# Fitting a minibinder to a cupredoxin-like domain protein

The surface this binder covers has two parts: a helical stretch where arginines stand among hydrophobic side chains, and a group of strands bearing exposed tyrosines. Both belong to the EfeO-type cupredoxin-like domain-containing protein of Kyrpidia spormannii. Every structure and binding effect here, however plausible, is computed rather than measured.

The target sequence: MNRRVAKGSGRGRQLPPTRPTQLRRTIVRFAKRHARELTPGWHQEIVTSGPLNRRGFCRTVTVTPPSDNTQHISLVINPNYKLGPDGKLHDAYTPGDITVKAGQPVELTIYNLGKKGHPFISSALGVNVPVQGSQGTGEPAVFKTTFTPQKPGKYTWVCGLPCDGENNQWAMSHDNYMMGYITVQ

The starting minibinder, 89 residues long: QDDEDVSDEETANAIREVLKNGSKKLQRELLQILKKGFLESIADILRYFSGKEVLFFLSKLRGVVESDDDEDFYLKLTKYLASKGLFNQ

Structure prediction before any mutation:
Amino acid sequence: MNRRVAKGSGRGRQLPPTRPTQLRRTIVRFAKRHARELTPGWHQEIVTSGPLNRRGFCRTVTVTPPSDNTQHISLVINPNYKLGPDGKLHDAYTPGDITVKAGQPVELTIYNLGKKGHPFISSALGVNVPVQGSQGTGEPAVFKTTFTPQKPGKYTWVCGLPCDGENNQWAMSHDNYMMGYITVQ
Amino acid sequence: QDDEDVSDEETANAIREVLKNGSKKLQRELLQILKKGFLESIADILRYFSGKEVLFFLSKLRGVVESDDDEDFYLKLTKYLASKGLFNQ
């Protein structure tokens, strides 16, 4: 693991990690110092009219009510993040393997933190999610699909476009990087 | 009162406010504060987030990464949180 902070002879210039108590105090004091900016003023409170009152945290366009049988699975794509046995960082879905129940709907939500598209494809299950890149503004690209697997089994998913190009697309042929499995039970 | 012990939950609420209501400048300052913390301490705070909130947190931090040091921290944090299962909580 690369060390980006200088250490050793600089003694007082090494910036050791903040102890947990100090970290908490620093964060809260920082928020209090800027409370005026963090408080919406005339909006009395940032109240969404939905069932979730988390001040914009739930701005996704999900229309899913509390599910009766729906299995909710979330995957995150981080570009150039997951360390491989070759010592290099690769593109990867996280998690790369999922388990779902046959005969019950699956709502798959994919958060792409990268600027490149990474379609999620499992042809045997009829899944083809055209995951596109994020705008790079700190908001992930979010894609949702619903499918209902009927037959128990272990099905492969793959990325439908070339990725991991810095590493000769290594991730596209390695489990739990840009390919993996959906186990239907 | 200013330096009283604060809980992980209170700290998580403070982070939520910065992410929801703060400018990118404040969010970048939060990133610099987090860079000084142990990853385990950050994960302890983020256990008060849902998995969806953890992903939103990461997306906001990614949006204010500017230096190589920022990127290195962001990638280490993402890897650590994945290893601890925080995306599924």
């Amino acid at each position: 693991m690369n060390r980006r902070v200088a250490k050793g002879s600089g003694r007082g210039r090494q910036l050791p990690p903040t102890r947990p108590t100090q970290l908490r105090r620093t964060i809260v004091r920082f928020a209090k110092r800027h409370a005026r900016e963090l408080t919406p003023g005339w909006h009395q409170e940032i109240v969404t009219s939905g069932p979730l009152n988390r001040r914009g945290f739930c701005r996704t366009v999900t229309v899913t009510p509390p599910s009766d049988n729906t299995q909710h699975i979330s995957l995150v794509i981080n570009p150039n993040y997951k360390l491989g046995p070759d010592g290099k960082l690769h593109d990867a879905y996280t998690p790369g393997d999922i388990t779902v129940k046959a005969g019950q709907p699956v709502e798959l939500t994919i958060y792409n933190l990268g600027k490149k598209g990474h379609p999620f494809i499992s042809s045997a299950l009829g899944v083809n999610v055209p995951v596109q890149g994020s705008q790079g503004t700190g908001e992930p690209a979010v894609f949702k699909t619903t499918f209902t697997p009927q037959k128990p089994g272990k099905y492969t998913w793959v990325c439908g476009l070339p990725c991991d190009g810095e590493n000769n697309q290594w991730a596209m042929s390695h489990d739990n990087y840009m390919m993996g499995y959906i186990t239907v039970q | 009162q200013d330096d009283e012990d604060v809980s992980d939950e209170e700290t998580a609420n403070a982070i939520r406010e910065v992410l929801k209501n703060g400018s990118k400048k404040l969010q970048r300052e939060l990133l610099q504060i987090l860079k000084k913390g142990f990853l385990e301490s950050i994960a302890d705070i983020l256990r008060y987030f849902s998995g969806k909130e953890v992903l939103f947190f990461l997306s906001k931090l990614r949006g204010v990464v500017e230096s190589d040091d920022d990127e290195d921290f962001y990638l280490k944090l993402t890897k650590y949180l994945a290893s601890k299962g925080l995306f599924n909580q």

Each round edits the binder and compares the result with the reference, the best design so far.

## The binder's ends and later helices

If we introduce E to P at position 4 and L to Q at position 75, does predicted binding go down? No, it holds about steady. P4 grazes the target's R25, while Q75 gives up the leucine's contact with the target's Y81. The binder shifts, and its L55 leaves the target's Y111. Either these contacts matter little or the effects offset each other, and the start remains the reference.

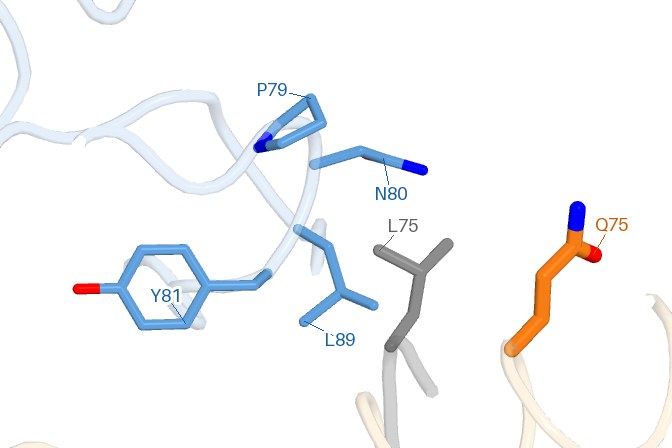
L to Q at position 75 near the target's P79, N80, Y81 and L89, with the old side chain gray, the new one orange and target residues blue. The close-ups each come from a single predicted structure, whose polar contacts are dashed; the text counts only contacts that most of the models share.

Would K to N at position 60 make the modelled binding worse or better? Neither, so the edit is set aside. The binder settles a little differently, but neither side chain at this spot in its fourth helix keeps hold of the target, which probably explains the indifference.

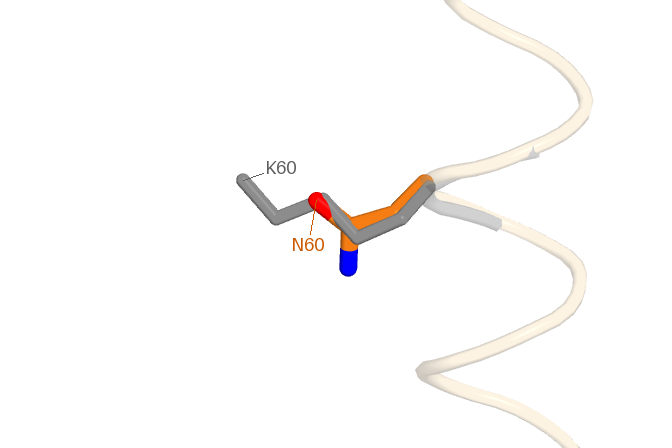
K to N at position 60, with the old binder overlaid on the new pose and no target residue near enough to draw.

Now take D to A at position 68 with N to E at position 88: is the predicted binder stronger or weaker than the reference? It is about equivalent, and neither edit stays. A68 brushes the target's L83, and E88 trades a faint touch on the target's S74 for a hydrogen bond to Y111. Elsewhere, the binder's S23 loses its hydrogen bond to the target's E37, and the binder's F38 leaves T18. A new hydrogen bond need not bring a net gain.

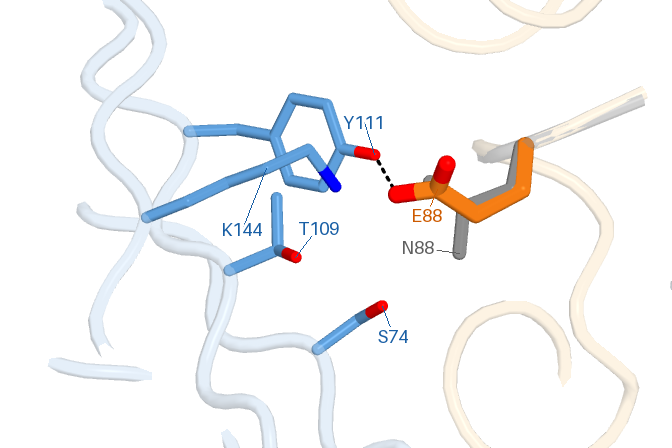
N to E at position 88 near the target's S74, T109, Y111 and K144, with the old binder overlaid on the new pose.

## Around the target's R24 and R25

Where do D to N at position 5 and K to R at position 24 belong: stronger, weaker or unchanged? The prediction is essentially unchanged, and the reference stands. Removing the charge from the binder's D5 ends its salt bridge with the target's R25, while binder position 24 makes no lasting contact either way. The binder moves and also loses contacts with the target's Y111 and N78. Exposed salt bridges compete with water, which may explain why this one seems dispensable.

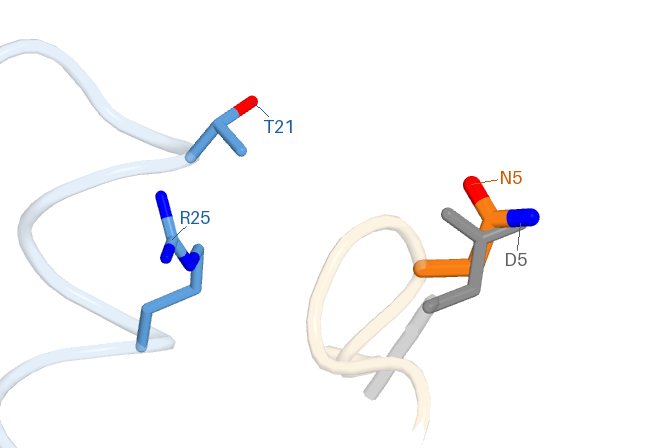
D to N at position 5, beside the target's T21 and R25.

Is S to T at position 7 likely to strengthen binding? No, it is predicted to be neutral, and serine stays. Both residues only skim the target's R24 from the binder's opening loop, so the added methyl group seems to have little to do. The binder repositions and sheds contacts with the target's E37 and L38 at no evident cost.

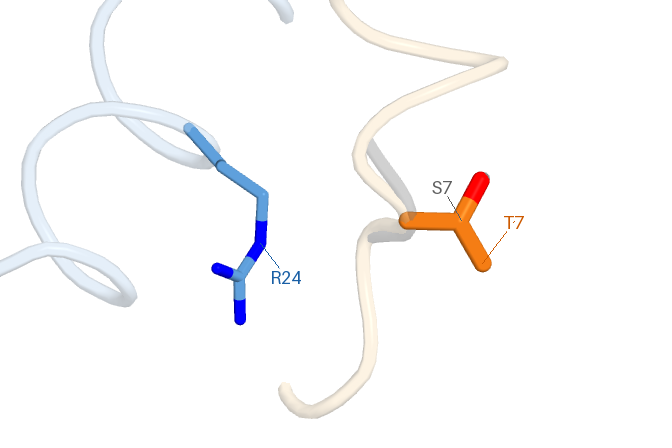
S to T at position 7 beside the target's R24, with the old binder overlaid on the new pose.

Say we engineer T to A at position 11 and F to R at position 56: gain, loss or no real change? No real change is computed, so both are dropped. In the first helix, T11 lies against the target's R24 and I27, whereas the shorter alanine reaches only R24. Position 56 has no stable contact before or after. As the binder shifts, its L30 leaves I27 and its I45 meets the target's L23 and R24, perhaps in compensation.

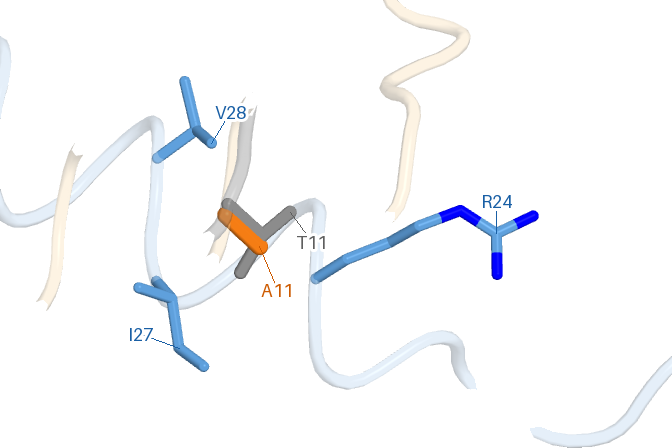
T to A at position 11 near the target's R24, I27 and V28, with the old binder overlaid on the new pose.

## The strand face and the arginine patch

If we introduce L to I at position 55 and E to K at position 71, does predicted binding fall? No, it rises, and this pair becomes the reference. L55 touches the target's Y111, but isoleucine, which branches closer to the backbone, reaches V76 too. K71 lies against the target's Y81, where glutamate makes no lasting contact. A lysine's long hydrocarbon stem suits an aromatic ring, so both edits plausibly improve the fit. They arrive together and the pose changes, so neither can take the credit alone.

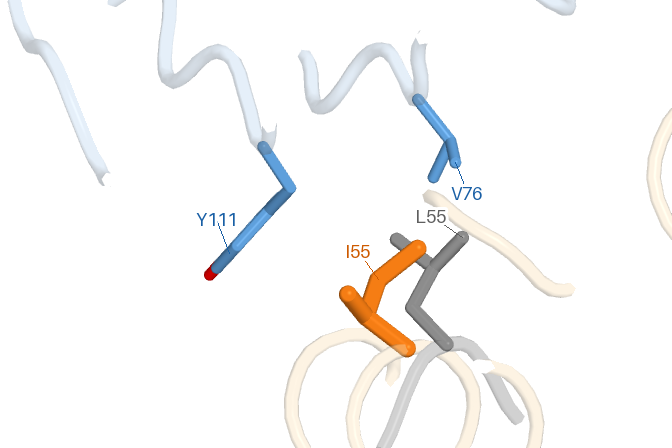
L to I at position 55, beside the target's V76 and Y111.

Would S to A at position 59, together with D to E at position 68, be expected to hurt or help? Neither, and the reference is kept. Alanine lacks the hydroxyl that S59 bonds to the backbone of the target's G138, and only brushes G138 and L113. E68 makes glancing contact with the target's L83. The binder's R62 also loses its hydrogen bond to the L113 backbone, so neither bond looks essential.

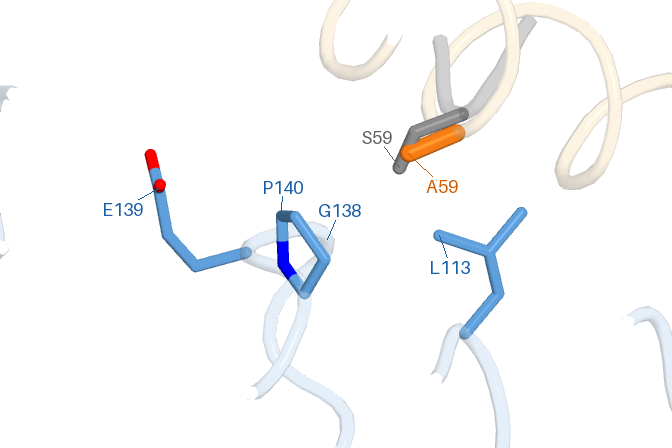
S to A at position 59, near the target's L113, G138, E139 and P140.

Which better describes D to N at position 8, a stronger predicted binder or a weaker one? Neither, so aspartate stays. Its salt bridge with the target's R24 fades to a light touch, while the binder's I45 moves against R24. The binder's S59 and R62 lose their contacts with G138 and L113. As at position 5, a single charge pair appears to count for little.

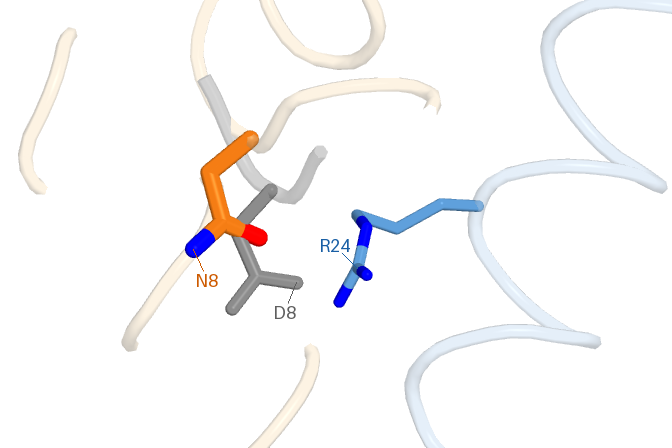
D to N at position 8, beside the target's R24.

How should we sort N to G at position 88: stronger, weaker or no change? The prediction is no change, and the edit is left behind. In this reference, N88 hydrogen-bonds to the backbone of the target's S74. Glycine loses that bond, and the binder's R62 loses its bond to L113. With glutamate also tolerated earlier, this tail position seems undemanding.

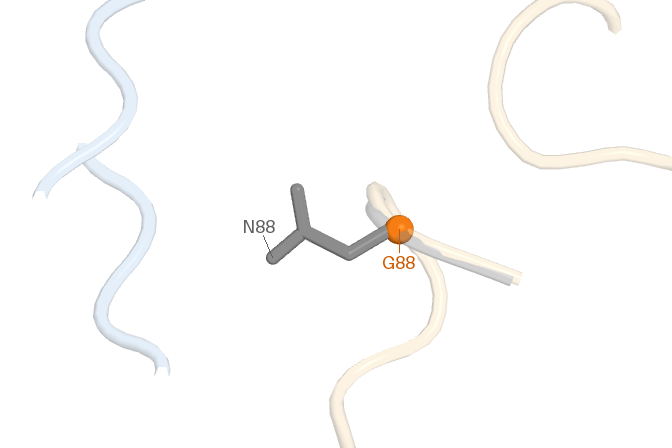
N to G at position 88, with the old binder overlaid on the new pose and no target residue near enough to draw.

## Around the target's Y81 and Y111

Is L to D at position 75 likely to strengthen binding? Yes, the prediction improves, giving a new reference. Leucine in the fifth helix rests against the target's Y81 and K82, while aspartate keeps only Y81. The contacts alone do not explain the gain. Attraction to the nearby positive K82 is a possibility, and would fit the lack of gain in the variant carrying uncharged glutamine, but no salt bridge appears.

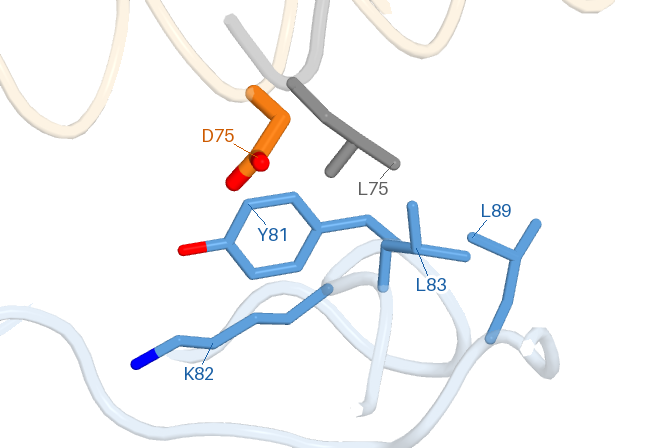
L to D at position 75, near the target's Y81, K82, L83 and L89.

Suppose we build in Q to Y at position 89: gain, loss or no real change? A large predicted loss, so glutamine stays. The binder's last residue goes from having no settled contact to lying against the target's Y111 and V142. Meanwhile, the binder's V18, R62 and N88 lose contacts with the target's L38, L113 and S74, respectively. Seating the bulky ring may disturb the wider fit, although each of those contacts has been lost before without harm, so the cause is uncertain.

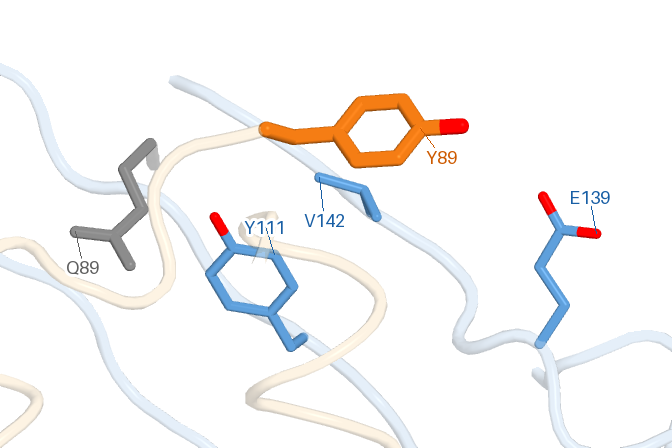
Q to Y at position 89 near the target's Y111, E139 and V142, with the old binder overlaid on the new pose.

If we introduce T to L at position 78, does predicted binding drop? No, it rises sharply, and this design becomes the reference. Threonine in the fifth helix touches only the target's T94, while leucine spans V76, N78 and T94. The longer, nonpolar side chain probably fills space against the strands and shields it from water. That apparently outweighs losing the contact from the binder's K71 to the target's L89 and the hydrogen bond from the binder's Y74 to N78.

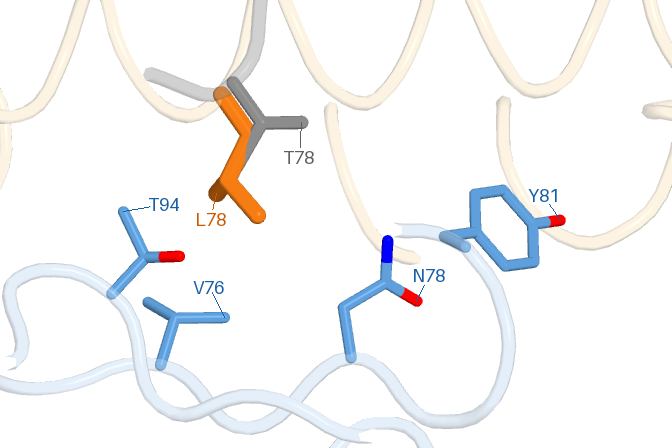
T to L at position 78, near the target's V76, N78, Y81 and T94.

## The helical face and the Y81 edge

Would L to S at position 26 make predicted binding worse or better? Neither, and leucine is retained. From the second helix, L26 nestles against the target's F30, H34 and L38, contacts that serine exchanges for a hydrogen bond to E37. The binder's V18 also gains the target's A31, and its E29 bonds to H34. These additions may make up for the lost hydrophobic contact.

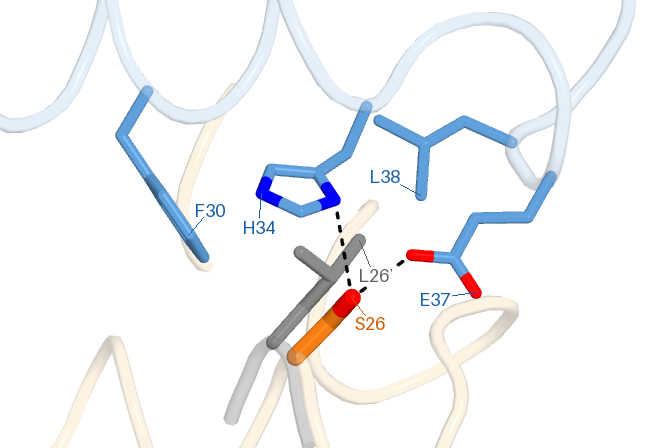
L to S at position 26, near the target's F30, H34, E37 and L38.

Does D to S at position 75 give a stronger or a weaker binder than the reference? A far weaker one in the prediction, so aspartate stays. In this reference, D75 lies against the target's Y81 and K82, whereas serine makes a hydrogen bond to the Y81 backbone instead. New contacts from the binder's N21 to the target's L38, and from K71 to L89, do not rescue it. Taken with leucine and glutamine, this suggests that negative charge is what helps here.

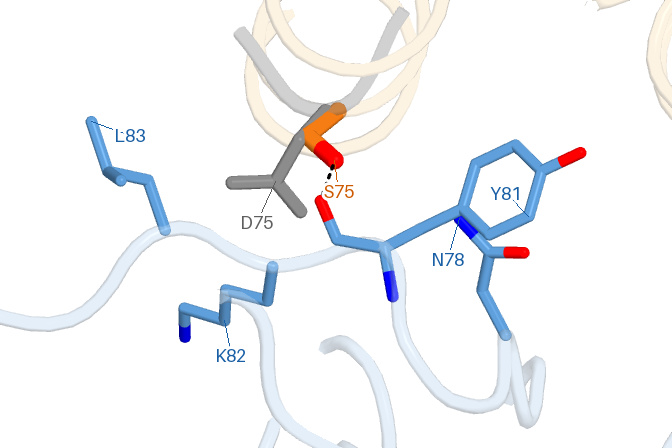
D to S at position 75, near the target's N78, Y81, K82 and L83.

Which bin suits E to L at position 10: stronger, weaker or no change? No change is predicted, and the edit is not kept. Both side chains lean on the target's V28 from the first helix, so leucine finds no new partner. The binder's N21 and S23 gain hydrogen bonds to the target's L38 and E37 without a clear benefit.

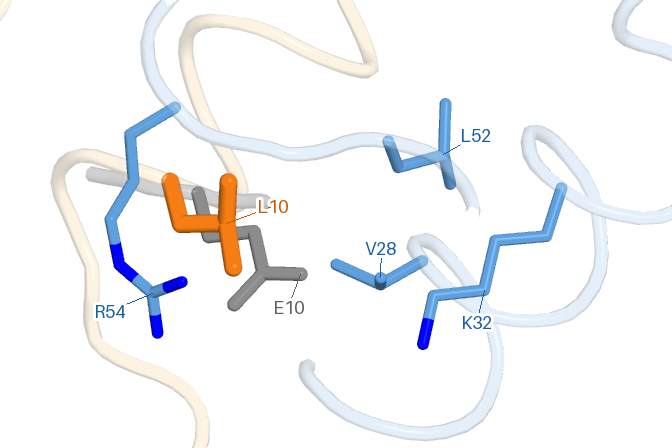
E to L at position 10, near the target's V28, K32, L52 and R54.

## The whole interface

The best design carries L to I at position 55, E to K at position 71, L to D at position 75 and T to L at position 78. It is predicted to bind far better than the start, with a confidently modelled interface.

Its sequence: QDDEDVSDEETANAIREVLKNGSKKLQRELLQILKKGFLESIADILRYFSGKEVIFFLSKLRGVVESDDDKDFYDKLLKYLASKGLFNQ

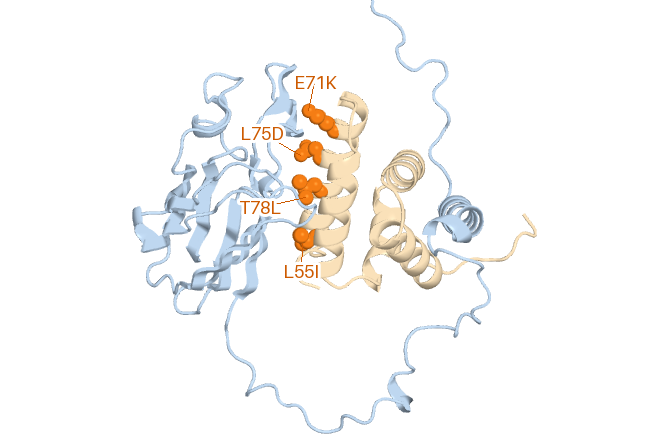
The final complex, with the target pale blue, the binder pale orange and the side chains that differ from the start as orange spheres.

On the target's helical face, the models place the binder's V6, A14, I15, V18, L30 and I33 against I27, V28 and F30. These nonpolar contacts are present from the start, and those positions are not edited, so their individual worth is unknown. Nearby salt bridges from binder positions 5 and 8 can each go with little predicted effect.

The predicted gains come on the strand face. The predictions favor a hydrophobic leucine at binder position 78, covering the target's V76, N78 and T94, and an acidic aspartate at position 75, beside Y81 and K82. As a pair, they also favor a branched isoleucine at 55 against Y111 and a long lysine at 71 along Y81. They argue against serine at 75 and a bulky tyrosine at 89, and give little reason to add hydrogen bonds at the margins for their own sake.